How does a small protein grip a surface where acidic and basic side chains crowd around a little exposed hydrocarbon? Every polar group it covers gives up water and needs a new partner. That is the problem posed by a lipid/polyisoprenoid-binding YceI-like domain-containing protein from a Gammaproteobacteria bacterium. Our binder is a nanobody, numbered sequentially rather than by an antibody scheme.

Target: MKNIDGIYKVDMLGPFGWEHFSPAFIHDGEYRSASAEHFTHGTYAAEDHGFQMEGNLTQHADHRLLFGRKDIKELPIKFIGRIDDDVIDGEARVTDGSRHSLRFRLNRLPSLN

Starting nanobody: DVQLVESGGGLVQPGGSLRLSCAASGDISRLFSMGWYRQAPGKQRELVATILSSGKTYYADSVKGRFTISRDNAKNTVYLQMNSLRPEDTAVYYCNALRLSFLSGPKKYWGQGTLVTVSS

All structures here are modelled, and every verdict on binding is a prediction from those models, not a measurement. Each mutant is made from, and compared with, the best design so far, called the parent sequence.

## Ser104Gly

In the binder's CDR3 loop, Ser104 makes backbone hydrogen bonds to target Gln52 and Lys78. Does Ser104Gly retain, exceed or fall short of the parent sequence's binding?

Prediction: It falls far short, with no reliable pose. Glycine keeps the bonding atoms, but beside binder Gly105 it may leave the loop too flexible.

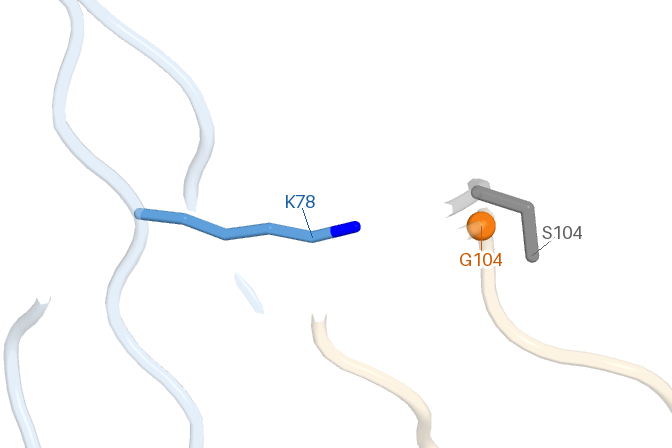
Ser104Gly beside target Lys78, with the old side chain gray, the new residue orange and the target blue. In every panel, a dashed line is a polar contact in that particular model; the description keeps to bonds found in a majority of the models.

## Leu103Asp

Leu103, also in CDR3, only grazes target Lys78. Does Leu103Asp raise, lower or preserve binding?

Prediction: It raises it, and Asp103 joins the parent sequence. The contact remains marginal, so it explains little. A carboxylate may suit this lysine's neighbourhood better than hydrocarbon does.

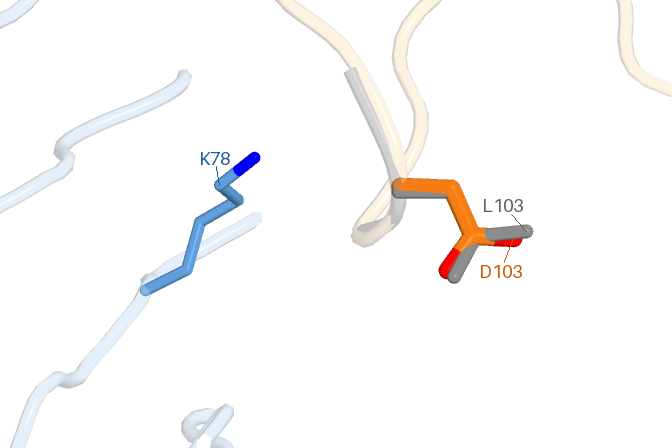
Leu103Asp beside target Lys78.

## Ser54Asp

Ser54, in CDR2, has no lasting contact with the target. Is the Ser54Asp mutant worse at binding than the parent sequence?

Prediction: No, it is better, and we keep it. Asp54 forms a salt bridge with target Arg82, the likely source of the gain. Binder Pro106 also regains its starting contact with target Gln52.

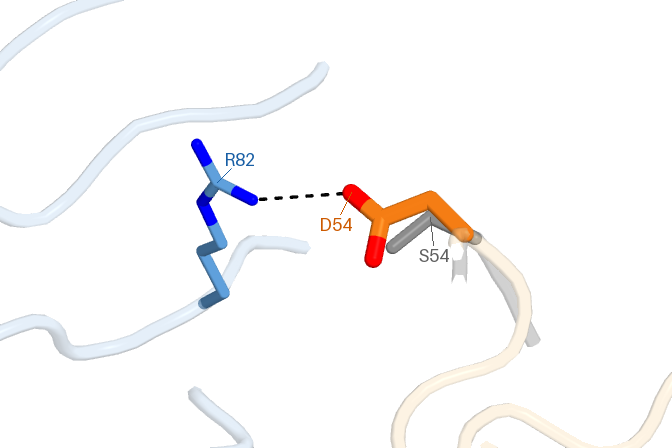
Ser54Asp beside target Arg82.

## Ser53Asn

Its CDR2 neighbour Ser53 makes no consistent target contact. Will Ser53Asn match, exceed or fall short of the parent sequence?

Prediction: It falls short. Asn53 finds no partner, and Phe32 in CDR1 loses its packing against target His49. The larger side chain may disturb the adjacent loop.

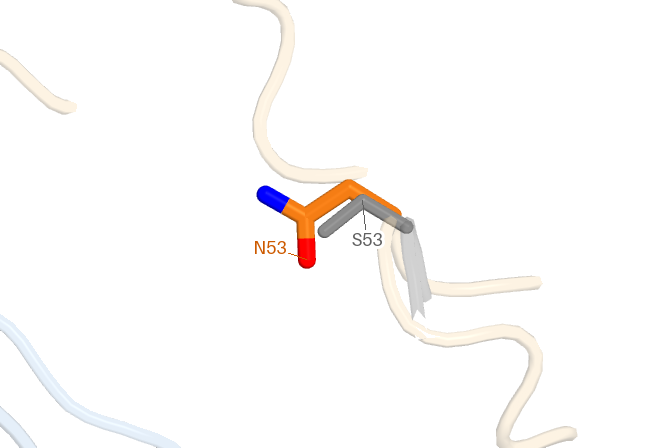
Ser53Asn, with no target residue close enough to draw.

## Leu100Val

Leu100 in CDR3 rests against target Gly50, Gln52 and Ile80. Does Leu100Val strengthen, weaken or preserve binding?

Prediction: It weakens it greatly, and no dependable pose emerges. Valine is shorter and branches nearer the backbone, so it probably cannot fill the space over the target's glycine.

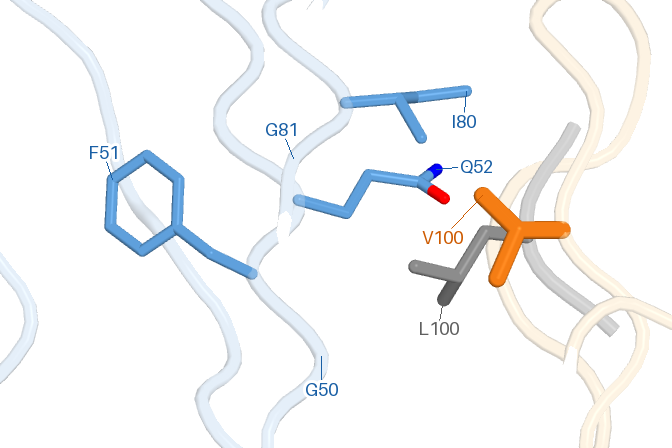
Leu100Val laid onto the parent's pose, with target Gly50, Gln52 and Ile80.

## Ser101Tyr

The backbone of Ser101 in CDR3 hydrogen-bonds to target Gln52 and Lys78. Is Ser101Tyr a poorer binder than the parent sequence?

Prediction: Yes, much poorer, and its placement is uncertain. Backbone bonds require close approach, which a bulky ring may obstruct.

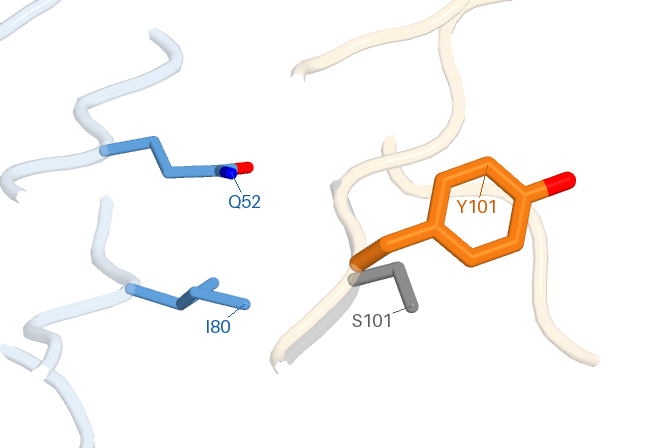
Ser101Tyr beside target Gln52 and Ile80.

## Asp54Tyr

Asp54 in CDR2 pairs with target Arg82. Does Asp54Tyr retain, exceed or fall short of the parent sequence's binding?

Prediction: It falls far short, without a credible pose. Tyrosine cannot form the salt bridge, but neither could the original serine, so the ring's bulk probably adds a penalty.

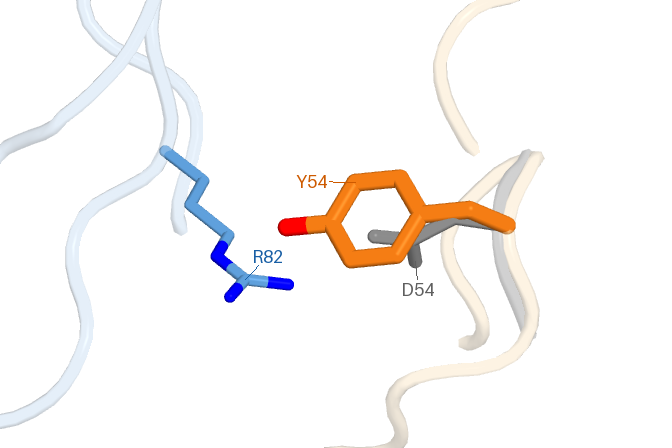
Asp54Tyr laid onto the parent's pose, with target Arg82.

## Leu98Gly

Leu98, early in CDR3, brushes target Glu47, Asp48 and Gly50. Does Leu98Gly raise, lower or preserve binding?

Prediction: It lowers it sharply, leaving no convincing complex. Such light contacts hardly account for that. The leucine may instead support the loop's shape.

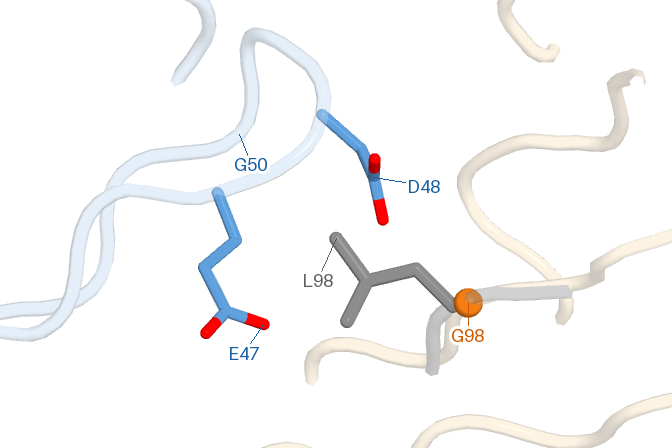
Leu98Gly beside target Glu47, Asp48 and Gly50.

## Phe102Ile

Phe102 in CDR3 lies against target Lys78, Ile80, Glu91 and Arg93, and its backbone hydrogen-bonds to that lysine. Does Phe102Ile bind worse than the parent sequence?

Prediction: Yes, far worse, with no trustworthy pose. A flat ring can cover the hydrocarbon stems of charged residues and interact with their positive tips. Hydrophobicity alone is apparently insufficient.

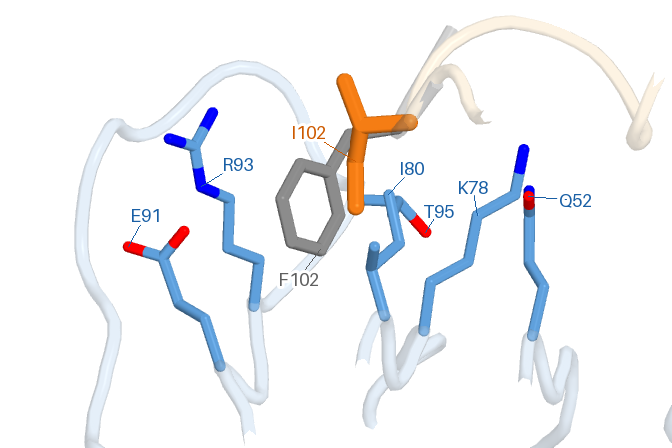
Phe102Ile among target Lys78, Ile80, Glu91 and Arg93.

## Leu52Phe, Tyr58Phe and Asp103Glu

In CDR2, Leu52 packs against target Arg82, and Tyr58 against target His49 and Asp84. Asp103 in CDR3 skims target Lys78. Together, do Leu52Phe, Tyr58Phe and Asp103Glu match, exceed or fall short of the parent sequence?

Prediction: They fall far short, and the complex is poorly defined. Added bulk, a missing hydroxyl or a longer acid could each contribute, and this mutant cannot separate them.

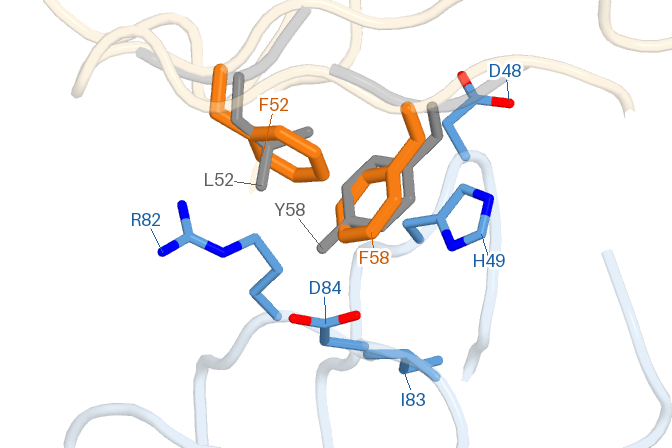
Leu52Phe and Tyr58Phe near target His49, Arg82 and Asp84.

## Gly105Ser

Gly105 in CDR3 lightly touches target Gln52 and Lys78. Does Gly105Ser raise, lower or preserve binding?

Prediction: It roughly preserves it, and the parent sequence stays. Ser105 grazes only the glutamine, while binder Pro106 gains packing on target Ala45. The position seems to have room for a small side chain.

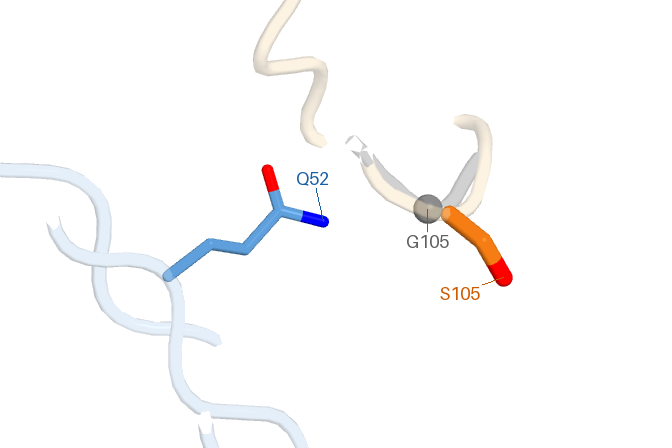
Gly105Ser beside target Gln52.

## Leu98Gln

Back in CDR3, Leu98 just reaches target Glu47, Asp48 and Gly50. Is the Leu98Gln mutant worse at binding than the parent sequence?

Prediction: Yes, much worse, with no reliable pose. Glutamine is similar in size but polar, so any support that leucine provides probably depends on its hydrophobic character.

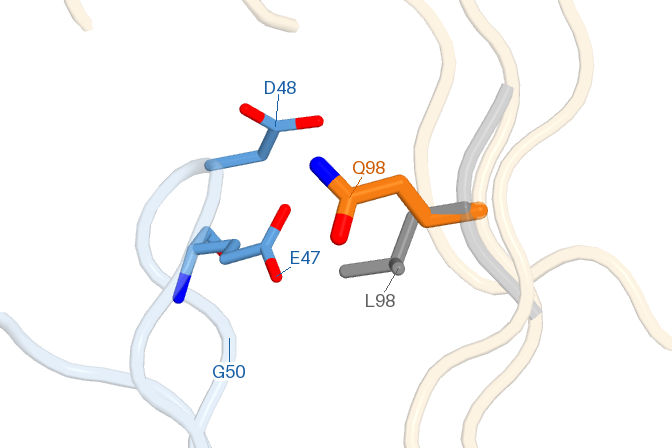
Leu98Gln laid onto the parent's pose, with target Glu47, Asp48 and Gly50.

## Arg30Ser, Ser104Gly and Gly105Pro

Arg30 in CDR1 has no steady target partner. In CDR3, Ser104 bonds through its backbone to target Gln52 and Lys78, which Gly105 grazes. Do Arg30Ser, Ser104Gly and Gly105Pro together retain, exceed or fall short of the parent sequence's binding?

Prediction: They exceed it, and all three carry forward. Ser30 makes no lasting contact, Gly104 keeps both backbone bonds, Pro105 brushes target Gln52, and binder Pro106 gains target Ala45. Recall that Ser104Gly alone fares badly on the starting design. Proline may restrain a loop that consecutive glycines leave loose, though no single substitution can be credited.

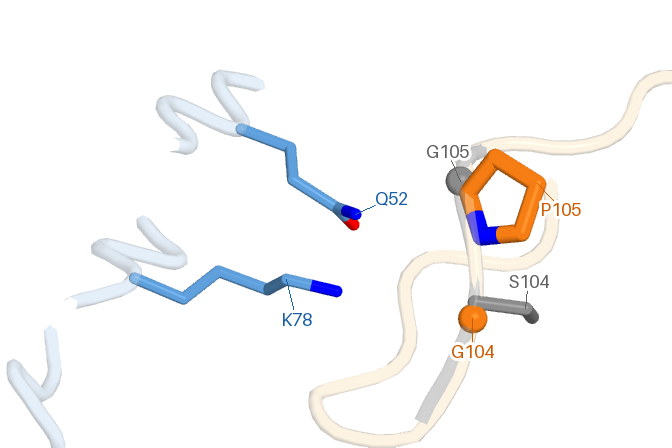
Ser104Gly and Gly105Pro beside target Gln52 and Lys78.

## Tyr58Ile

Tyr58 in CDR2 now leans on target His49. Does Tyr58Ile strengthen, weaken or preserve binding?

Prediction: It weakens it greatly. Ile58 still touches the histidine, but binder Lys56 now sits close to target Arg82, positive against positive. That repulsion and the loss of the broad ring are plausible causes.

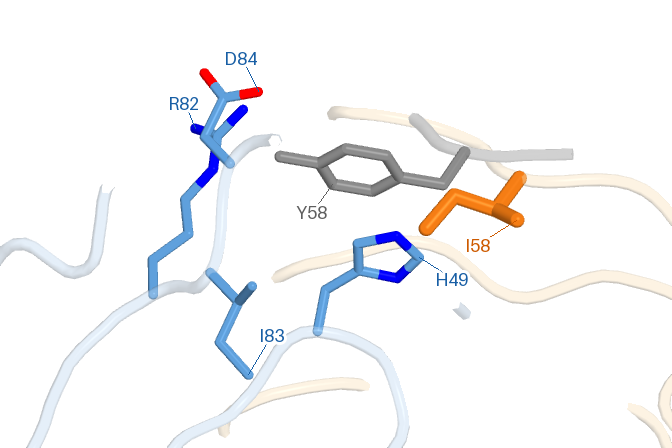
Tyr58Ile near target His49, Arg82 and Asp84.

## Leu98Val

Leu98 in CDR3 still only skims target Glu47, Asp48 and Gly50. Is Leu98Val a poorer binder than the parent sequence?

Prediction: Yes, poorer, though the loss is milder than with glycine or glutamine. Val98 packs more closely on the two acids, so closer contact need not help. A smaller hydrophobic residue may only partly replace leucine's support.

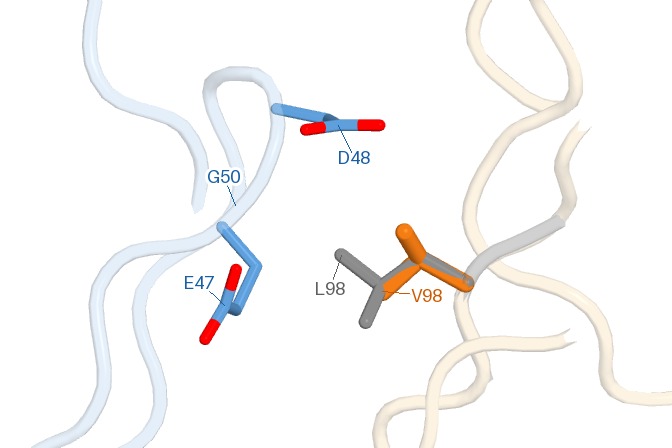
Leu98Val beside target Glu47, Asp48 and Gly50.

## Ser53Asn, Asp54Thr and Gly104Thr

In CDR2, Ser53 has no regular partner and Asp54 pairs with target Arg82. The Gly104 backbone in CDR3 bonds to target Gln52 and Lys78. Do Ser53Asn, Asp54Thr and Gly104Thr together match, exceed or fall short of the parent sequence?

Prediction: They roughly match it, and are not adopted. Thr104 keeps the backbone bonds, but neither Asn53 nor Thr54 holds the target, and the salt bridge disappears. Binder Phe32 again loses target His49, while binder Thr50 gains target Asp48. These contacts do not clearly explain the tie, although the salt bridge appears dispensable in this combination.

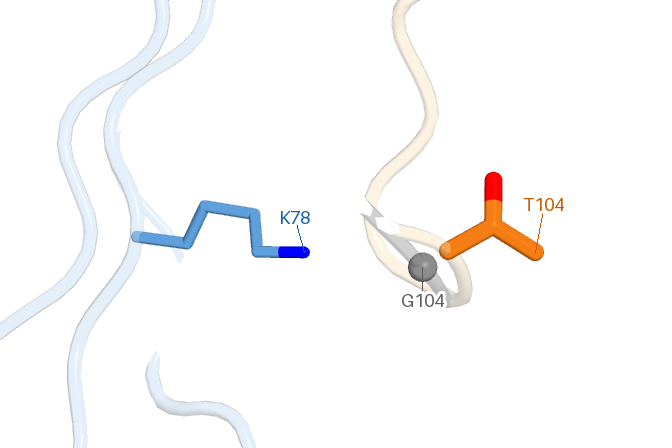
Gly104Thr beside target Lys78.

## What the target asks of a binder

The best design carries Arg30Ser, Ser54Asp, Leu103Asp, Ser104Gly and Gly105Pro. It is predicted to bind far better than the start, with a confidently modelled interface.

Final nanobody: DVQLVESGGGLVQPGGSLRLSCAASGDISSLFSMGWYRQAPGKQRELVATILSDGKTYYADSVKGRFTISRDNAKNTVYLQMNSLRPEDTAVYYCNALRLSFDGPPKKYWGQGTLVTVSS

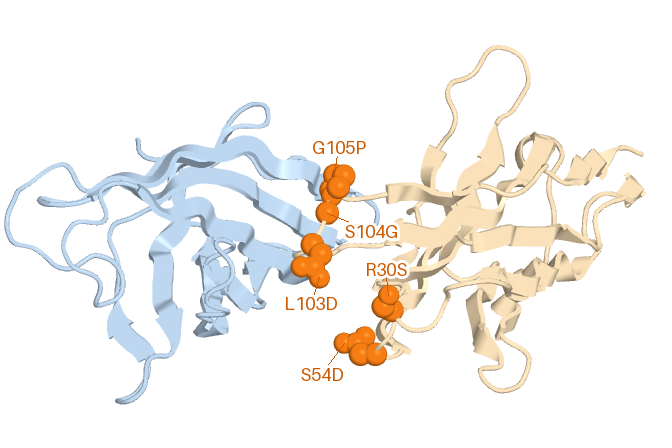
The final complex, with the target pale blue, the binder pale orange and the substituted side chains as orange spheres.

The predictions favor a CDR3 whose backbone at 101, 102 and 104 hydrogen-bonds to target Lys78, with 101 and 104 also reaching target Gln52. That means a small residue at 101, leucine at 100 over target Gly50 and Ile80, and an aromatic ring at 102 against target Lys78, Ile80, Glu91 and Arg93. Leucine is preferred at 98 despite its light contact. Position 104 accepts glycine or threonine in mutants with proline at 105.

Around this core, the models favor acids near the target's positive charges. Binder Asp54 pairs with target Arg82, and in the final model binder Asp103 reaches target Arg99. Tyrosine is preferred at 58, against target His49. Binder Phe32 packs on that histidine too, Tyr37 and Asn96 hydrogen-bond to target Asp48, and Lys108 pairs with target Glu47 and Asp48, though these four binder positions go untested.

The predictions argue against bulky rings at 54 or 101, smaller or polar replacements at 98, a shorter side chain at 100, isoleucine at 58 or 102, asparagine alone at 53, and consecutive glycines at 104 and 105.